User: The target is arsenate reductase from Pseudomonadota, with this sequence: MSLVIYHNPRCSKSRATLALLQEKGHTPQVIEYLKEPLENSTILELARKLGVPVADMIRKTETPYQALGLASADESTLTCAICENPILLQRPIVATDKRAVIGRPPENVLSII

The starting nanobody, numbered sequentially along its chain, is: QLQLVETGGGLVKPGGSLRLSCVVSGFYSPYIALAWVRQAPGKELEWVSSIFWGVGGAYYEDSVKGRFTISTDNAKNTLYLQMSSLKPEDTAVYYCARALWMYEGLEFTHWGQGTQVTVSS

A model of the two together, with the target as the first chain:
Amino acid sequence: MSLVIYHNPRCSKSRATLALLQEKGHTPQVIEYLKEPLENSTILELARKLGVPVADMIRKTETPYQALGLASADESTLTCAICENPILLQRPIVATDKRAVIGRPPENVLSII
Amino acid sequence: QLQLVETGGGLVKPGGSLRLSCVVSGFYSPYIALAWVRQAPGKELEWVSSIFWGVGGAYYEDSVKGRFTISTDNAKNTLYLQMSSLKPEDTAVYYCARALWMYEGLEFTHWGQGTQVTVSS
């Protein structure tokens, strides 16, 4: 099973989610999305795998959310904003080839392994 | 690639005004943040102001609030810093930079060459 975790090592839930996957015997590919921002196509694919609109993948407490007026933005705008402001991305995201979950709480990842 | 070129620095008396310009070329979008960062003689780099390109959302360091105004002109691909009520403490090289909001605050990734501002009698 190929697993990817979109990871922020400074986030406690992201660290706990990675640790839980490792405890269950998995070695996911770790992507530090703050260092290598995701492309539009990747964000749209993750939204599809999560089964949610892009709006539900966004951290609404981050400064760019308010500053860019994202509460009323369409999906194209939201996707571009995440690409240019990767701190906006809700984390962690754990994905397989077909599905994804947000590890909040970390135990959510147990549903896809 | 993103390129940033500052102009408009110079010598000005205390209480005076000056407008800095930063011409932006290369790849950009309305969702990037740009900043002015300054370095006074013998001091560390100090963030002055930031703005999201074309959309607004301007932020200022406390010592410049009410005196400095950051803005953009999309038609000219230019970022501005309007400085008024200038003080000798504002003397510095002013840089235009690409800013990223990160976990622990702003980080700067692309820099111009800087423009000198000198405030003296």

Model: Every structure and every effect on binding described here is predicted by computation, not measured.

User: What does swapping the binder's glutamate 104 to aspartate do?

Model: Glu104, in CDR3, forms a salt bridge with the target's Arg10. Predicted binding is essentially unchanged, so the starting design remains the reference, the best design so far. Asp104 keeps the charge but has no steady target contact, probably because it is shorter. The bridge seems to contribute little.

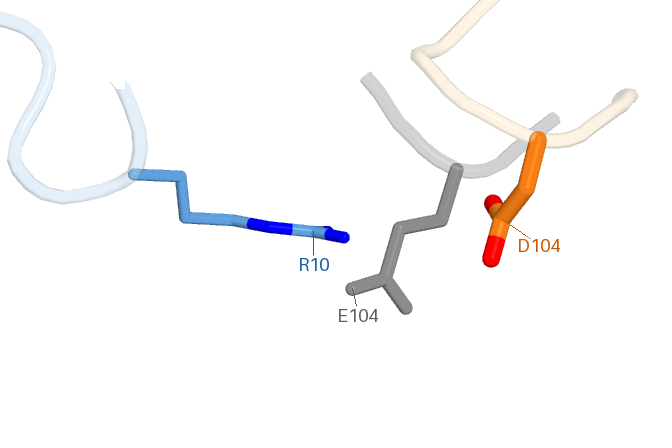
Glutamate 104 to aspartate, with the old side chain in gray, the new one in orange and the target's Arg10 in blue. Throughout, dashed lines are the polar contacts of just the one model drawn; the text goes by what most predictions agree on, which may be fewer bonds.

User: What about its neighbor, tyrosine 103 to proline?

Model: Tyr103 lies against the target's Arg10. The swap improves predicted binding, and this design becomes the reference. Pro103 rests on the target's Leu34 and Ile87 instead. Its compact, nonpolar ring plausibly suits those hydrophobic side chains, and its restricted backbone may also steady CDR3.

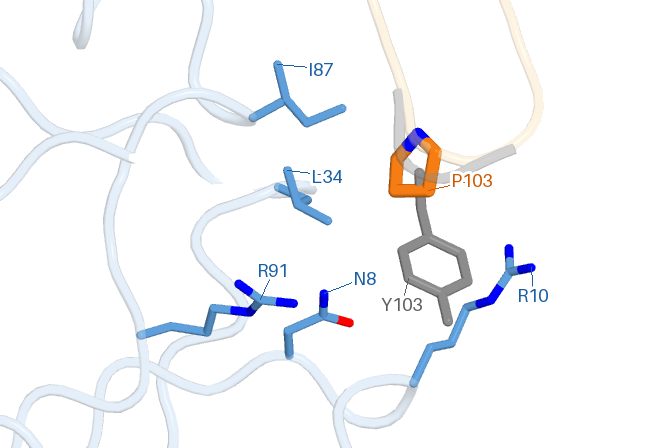
Tyrosine 103 to proline, with target residues including Arg10, Leu34 and Ile87.

User: How does tyrosine 31 to histidine fare in CDR1?

Model: In the reference, Tyr31 sits against the target's Leu68, Thr77, Cys80, Ala81 and Glu84, with a hydrogen bond to Thr77 and a backbone hydrogen bond to Asn85. Predicted binding is greatly reduced. The variant cannot be placed reliably on the target, so its contacts are unknown. A smaller, more polar ring probably cannot fill this site among the helices.

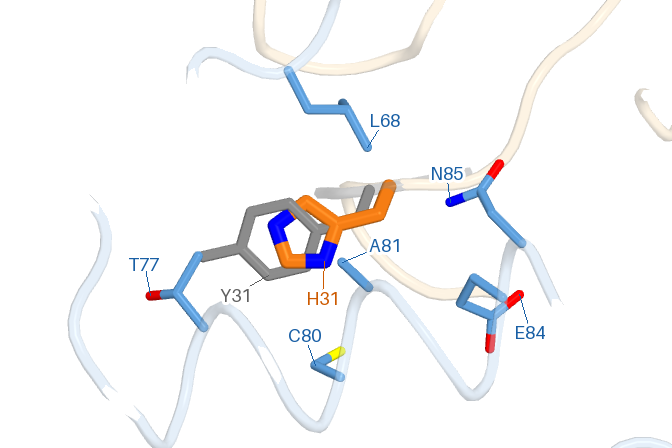
Tyrosine 31 to histidine, with the target's Leu68, Thr77, Cys80, Ala81, Glu84 and Asn85.

User: And tyrosine 31 to asparagine?

Model: This round starts from the same tyrosine, with its broad packing and its bond to the target's Thr77. Again, predicted binding is sharply reduced, and no dependable arrangement of the complex emerges. Asparagine and histidine can both form hydrogen bonds, so that ability alone seems insufficient without tyrosine's reach and aromatic surface.

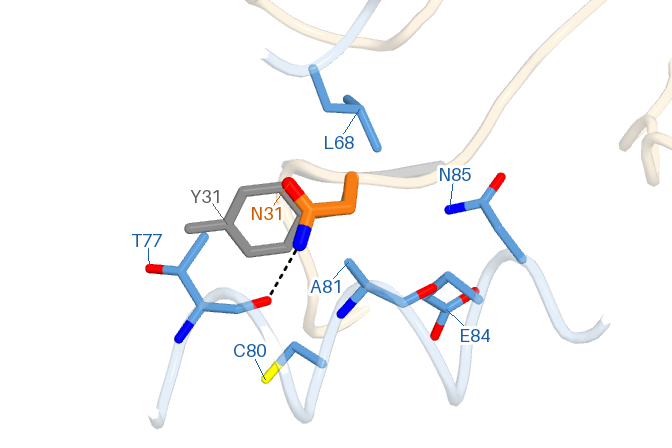
Tyrosine 31 to asparagine, with target residues including Leu68, Thr77 and Cys80.

User: What happens with tryptophan 101 to glutamine?

Model: Trp101, in CDR3, covers the target's Thr63 and Pro64. Predicted binding stays about the same, and the reference keeps tryptophan. Gln101 touches the target's Pro64 and Ile87, which suggests that a slimmer, neutral side chain can find enough contact here without a large ring.

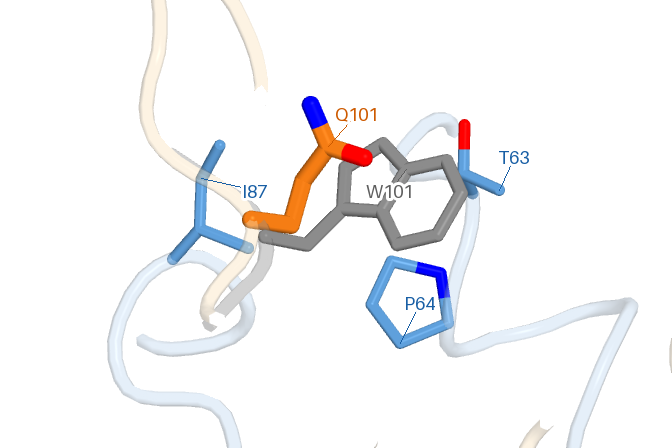
Tryptophan 101 to glutamine, beside the target's Thr63, Pro64 and Ile87.

User: In CDR2, what comes of phenylalanine 52 to leucine?

Model: Phe52 presses on a hydrophobic patch made of the target's Pro64, Ala67 and Leu68. There is a large reduction in predicted binding, and the binder's position becomes too uncertain to assign contacts. Leucine is also hydrophobic, so the patch may need the size and flat shape of the phenyl ring.

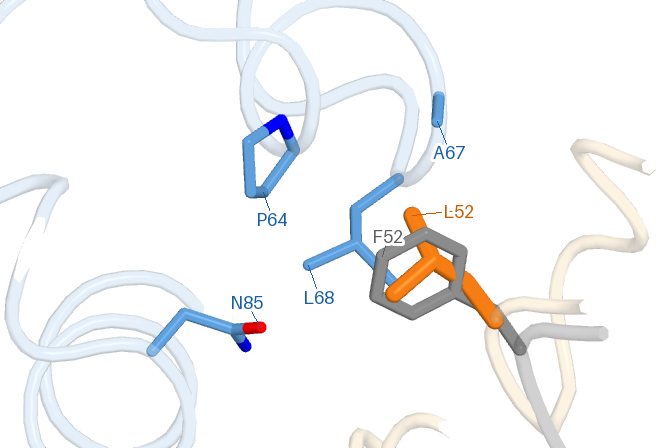
Phenylalanine 52 to leucine, with the target's Pro64, Ala67, Leu68 and Asn85.

User: How about methionine 102 to isoleucine?

Model: Met102, in CDR3, leans on the target's Leu34. Predicted binding is reduced. There is no trustworthy model of this complex to show why. One possibility is that methionine's flexible chain settles where isoleucine, which branches close to the backbone, fits poorly.

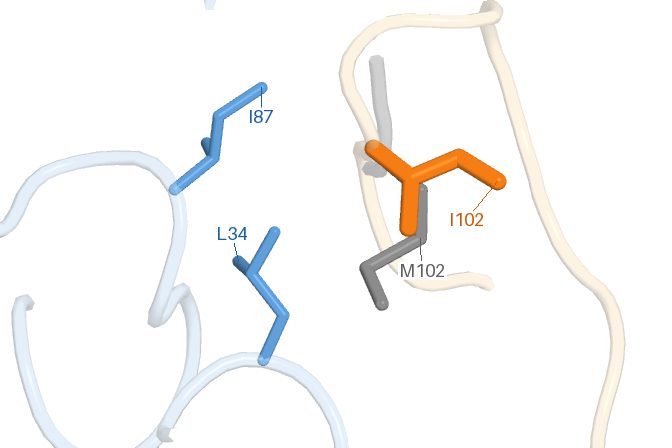
Methionine 102 to isoleucine, near the target's Leu34 and Ile87.

User: What does glutamate 104 to glutamine give?

Model: The reference's Glu104 both lies against the target's Arg10 and pairs with its charge. The swap leaves predicted binding effectively unchanged and is not carried forward. Gln104 makes a hydrogen bond to that arginine instead. Together with the aspartate round, this suggests that the salt bridge is dispensable.

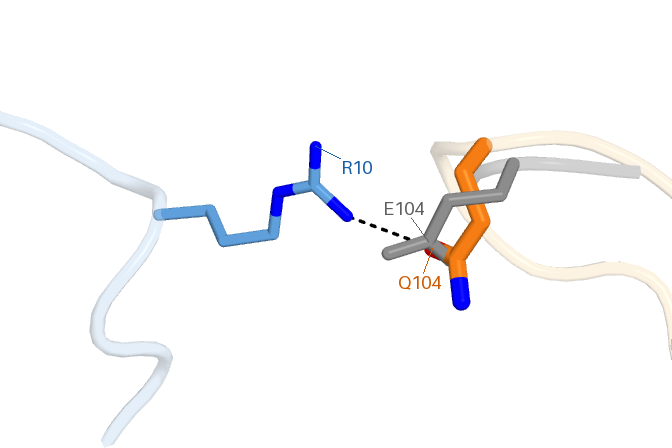
Glutamate 104 to glutamine, next to the target's Arg10.

User: And glycine 57 to valine?

Model: Gly57, in CDR2, has no lasting contact with the target. Predicted binding is greatly improved, and the new reference carries both Val57 and Pro103. The valine meets the target's Ala67, probably extending the hydrophobic contact that the binder's Phe52 makes on that helix. Elsewhere, the binder's Ser29 gains a hydrogen bond to the target's Glu84, though this round cannot show whether that matters.

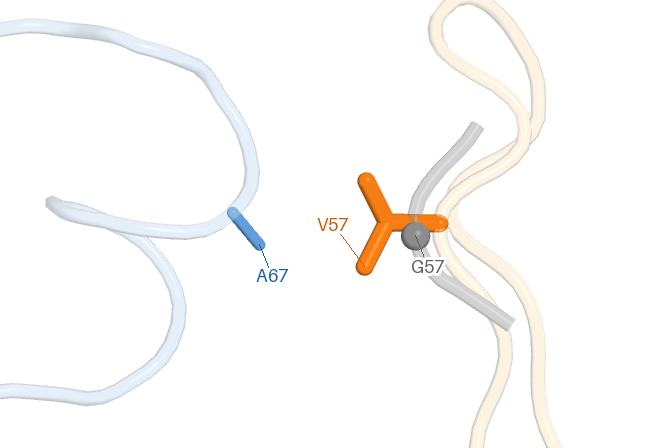
Glycine 57 to valine, with the target's Ala67.

User: What is the effect of phenylalanine 52 to histidine?

Model: The binder's Phe52 still covers the target's Pro64, Ala67 and Leu68. With histidine, predicted binding is much reduced, and the way the proteins meet is left unresolved. Histidine keeps a flat ring, but it is probably too small or too polar for this nonpolar patch.

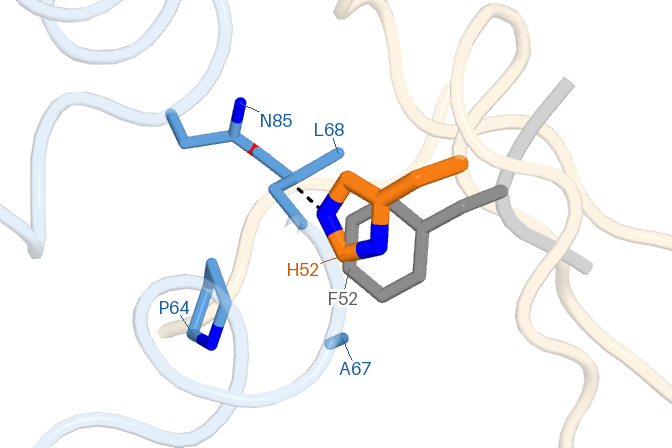
Phenylalanine 52 to histidine, with the target's Pro64, Ala67, Leu68 and Asn85.

User: What about glycine 54 to alanine?

Model: Gly54 lies in CDR2 without steadily touching the target. Predicted binding is about unchanged, so glycine stays. Ala54 finds no contact either, so its methyl group appears to add nothing. The bond between the binder's Ser29 and the target's Glu84 disappears, apparently at little cost.

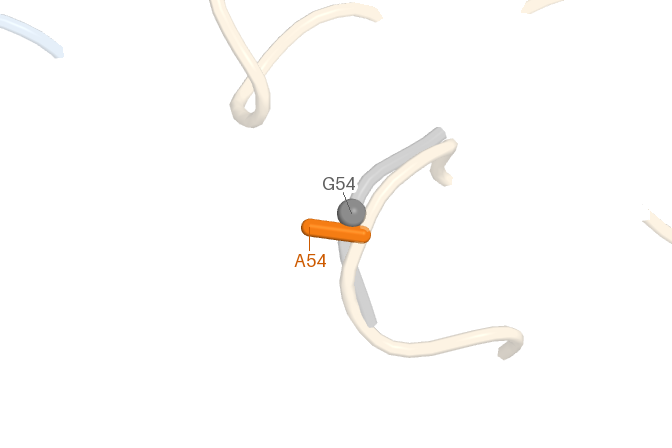
Glycine 54 to alanine, with no target residue close enough to be drawn.

User: How does serine 29 to arginine turn out?

Model: Ser29, in CDR1, touches the target's Glu84 and hydrogen bonds to it. The swap strongly reduces predicted binding. Yet Arg29 still touches that glutamate and forms a salt bridge with it, so the contacts do not explain the loss. The added bulk and charge may be awkward where the binder's Arg98 already pairs with the same glutamate.

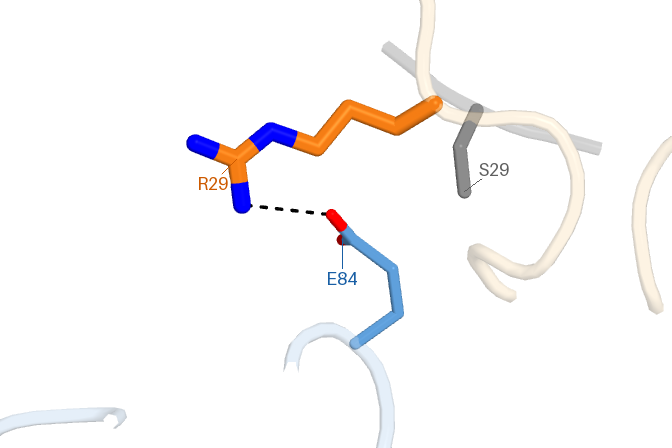
Serine 29 to arginine, beside the target's Glu84.

User: Next door, what does proline 30 to isoleucine do?

Model: The binder's Pro30 makes no persistent target contact. Predicted binding is much the same, and the reference stands. Ile30 does not engage the target either, which may explain the tolerance. The hydrogen bond from the binder's Ser29 is lost again, further evidence that it carries little weight.

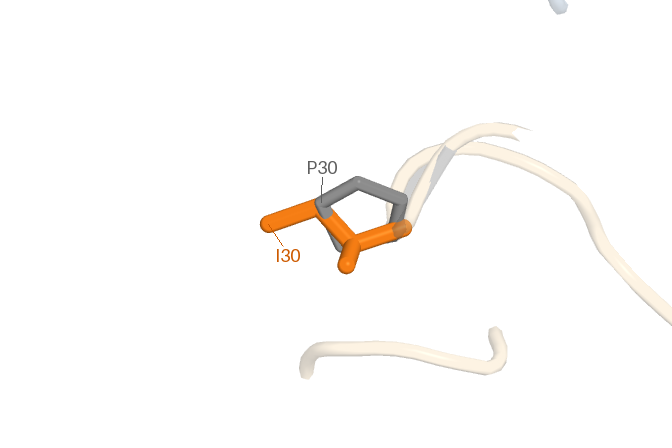
Proline 30 to isoleucine, with no target residue near enough to show.

User: And tyrosine 59 to asparagine?

Model: Tyr59, in CDR2, rests on the target's Thr63. Predicted binding is reduced by a wide margin. Asn59 has no stable contact with the target, presumably because it cannot reach as far as the ring. A residue with a single partner can evidently matter a great deal.

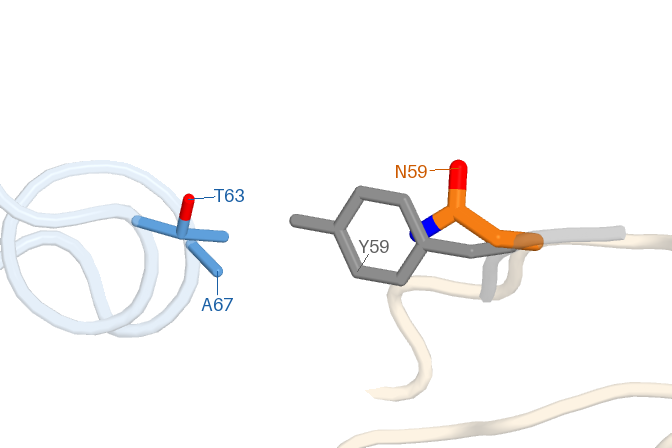
Tyrosine 59 to asparagine, with the target's Thr63 and Ala67.

User: What happens with phenylalanine 52 to tyrosine?

Model: This adds a hydroxyl to the binder ring that lies on the target's Pro64, Ala67 and Leu68. Predicted binding is greatly reduced. Tyr52 keeps the same partners, and although the binder's Ser29 loses its hydrogen bond, other rounds tolerate that. The contacts leave the result unexplained, but the hydroxyl may be crowded or buried without a partner.

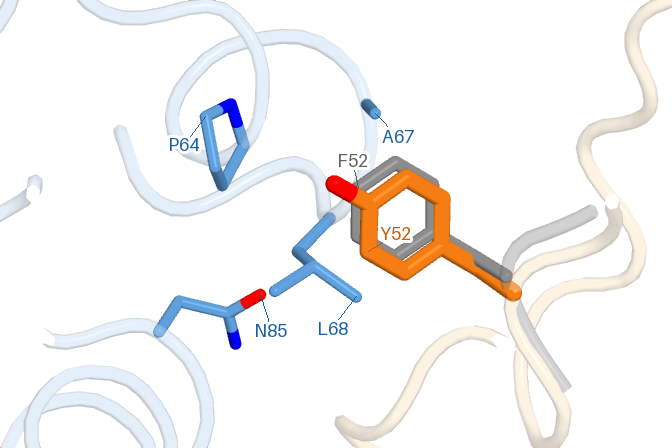
Phenylalanine 52 to tyrosine, with the target's Pro64, Ala67, Leu68 and Asn85.

User: How about serine 29 to asparagine?

Model: The reference's Ser29 sits against the target's Glu84 and donates a hydrogen bond to it. Predicted binding is reduced, though less than with arginine. Asn29 keeps both interactions, so they offer no explanation. Since both replacements are larger than serine, small size may be what counts here.

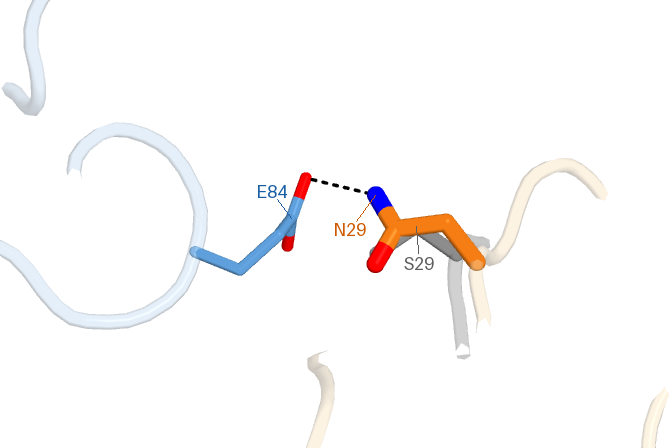
Serine 29 to asparagine, next to the target's Glu84.

User: What comes of tryptophan 101 to arginine?

Model: The binder's Trp101 lies over the target's Thr63 and Pro64. This swap reduces predicted binding. Arg101 contacts the target's Pro64 and Ile87, just as the tolerated glutamine does. Its positive charge or greater length may suit those nonpolar residues poorly, although the glutamine round uses an earlier reference.

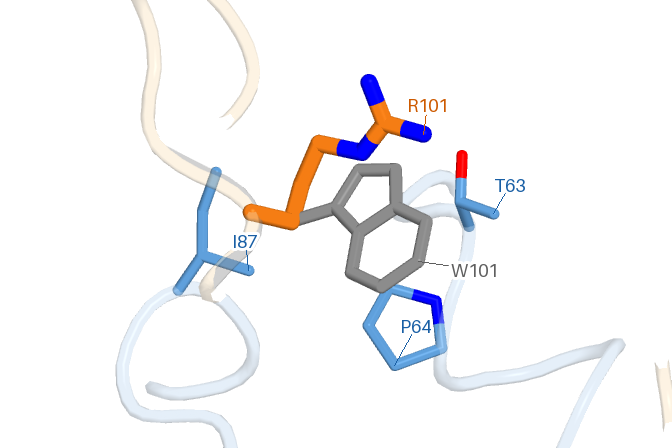
Tryptophan 101 to arginine, with the target's Thr63, Pro64 and Ile87.

User: And valine 55 to serine?

Model: Val55, in CDR2, touches the target's Leu68. Predicted binding is roughly unchanged, and valine is retained. Ser55 hydrogen bonds to the backbone of the target's Ala67, which may make up for the lost hydrophobic contact.

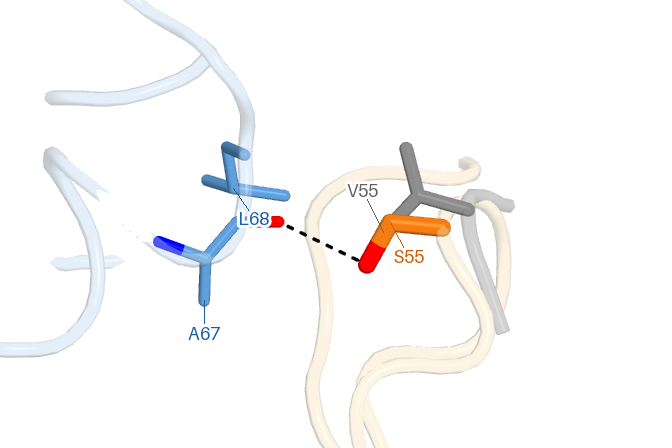
Valine 55 to serine, near the target's Ala67 and Leu68.

User: Which design is best overall?

Model: It is the one combining tyrosine 103 to proline with glycine 57 to valine. Its predicted binding is greatly improved over the start, and its interface is modelled with confidence. Its sequence is: QLQLVETGGGLVKPGGSLRLSCVVSGFYSPYIALAWVRQAPGKELEWVSSIFWGVGVAYYEDSVKGRFTISTDNAKNTLYLQMSSLKPEDTAVYYCARALWMPEGLEFTHWGQGTQVTVSS

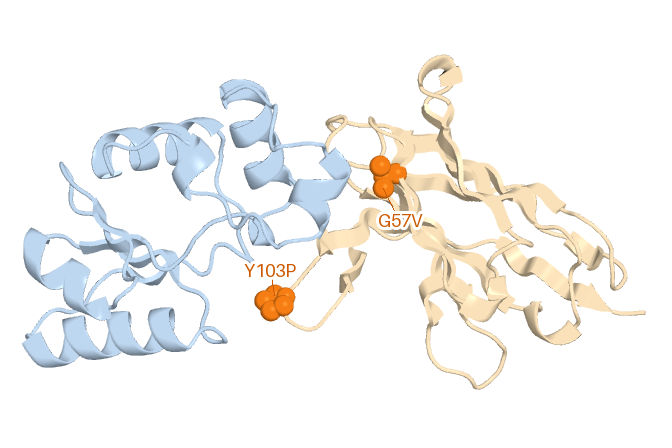
The whole final complex, with the target in pale blue, the binder in pale orange and the side chains that differ from the start as orange spheres.

User: What does this target want from a binder?

Model: The predictions favor closely fitted aromatic side chains on the target's helices. The binder's Tyr31 spans the surface around the target's Leu68, Thr77 and Cys80. Its Phe52 covers the target's Pro64, Ala67 and Leu68, and its Tyr59 meets the target's Thr63. Every swap tried at these positions greatly reduces predicted binding.

Around them, the predictions favor nonpolar binder residues: valine at 57 against the target's Ala67, and methionine at 102 and proline at 103 against the target's Leu34. Binder positions 30, 54, 55 and 104 tolerate the swaps tried, and 101 accepts glutamine as well as tryptophan.

In the binder, the predictions argue against shrinking the rings at 31, 52 or 59, adding a hydroxyl at 52, enlarging Ser29, or placing arginine at 101 or isoleucine at 102. Overall, they favor shape and nonpolar fit over an extra salt bridge.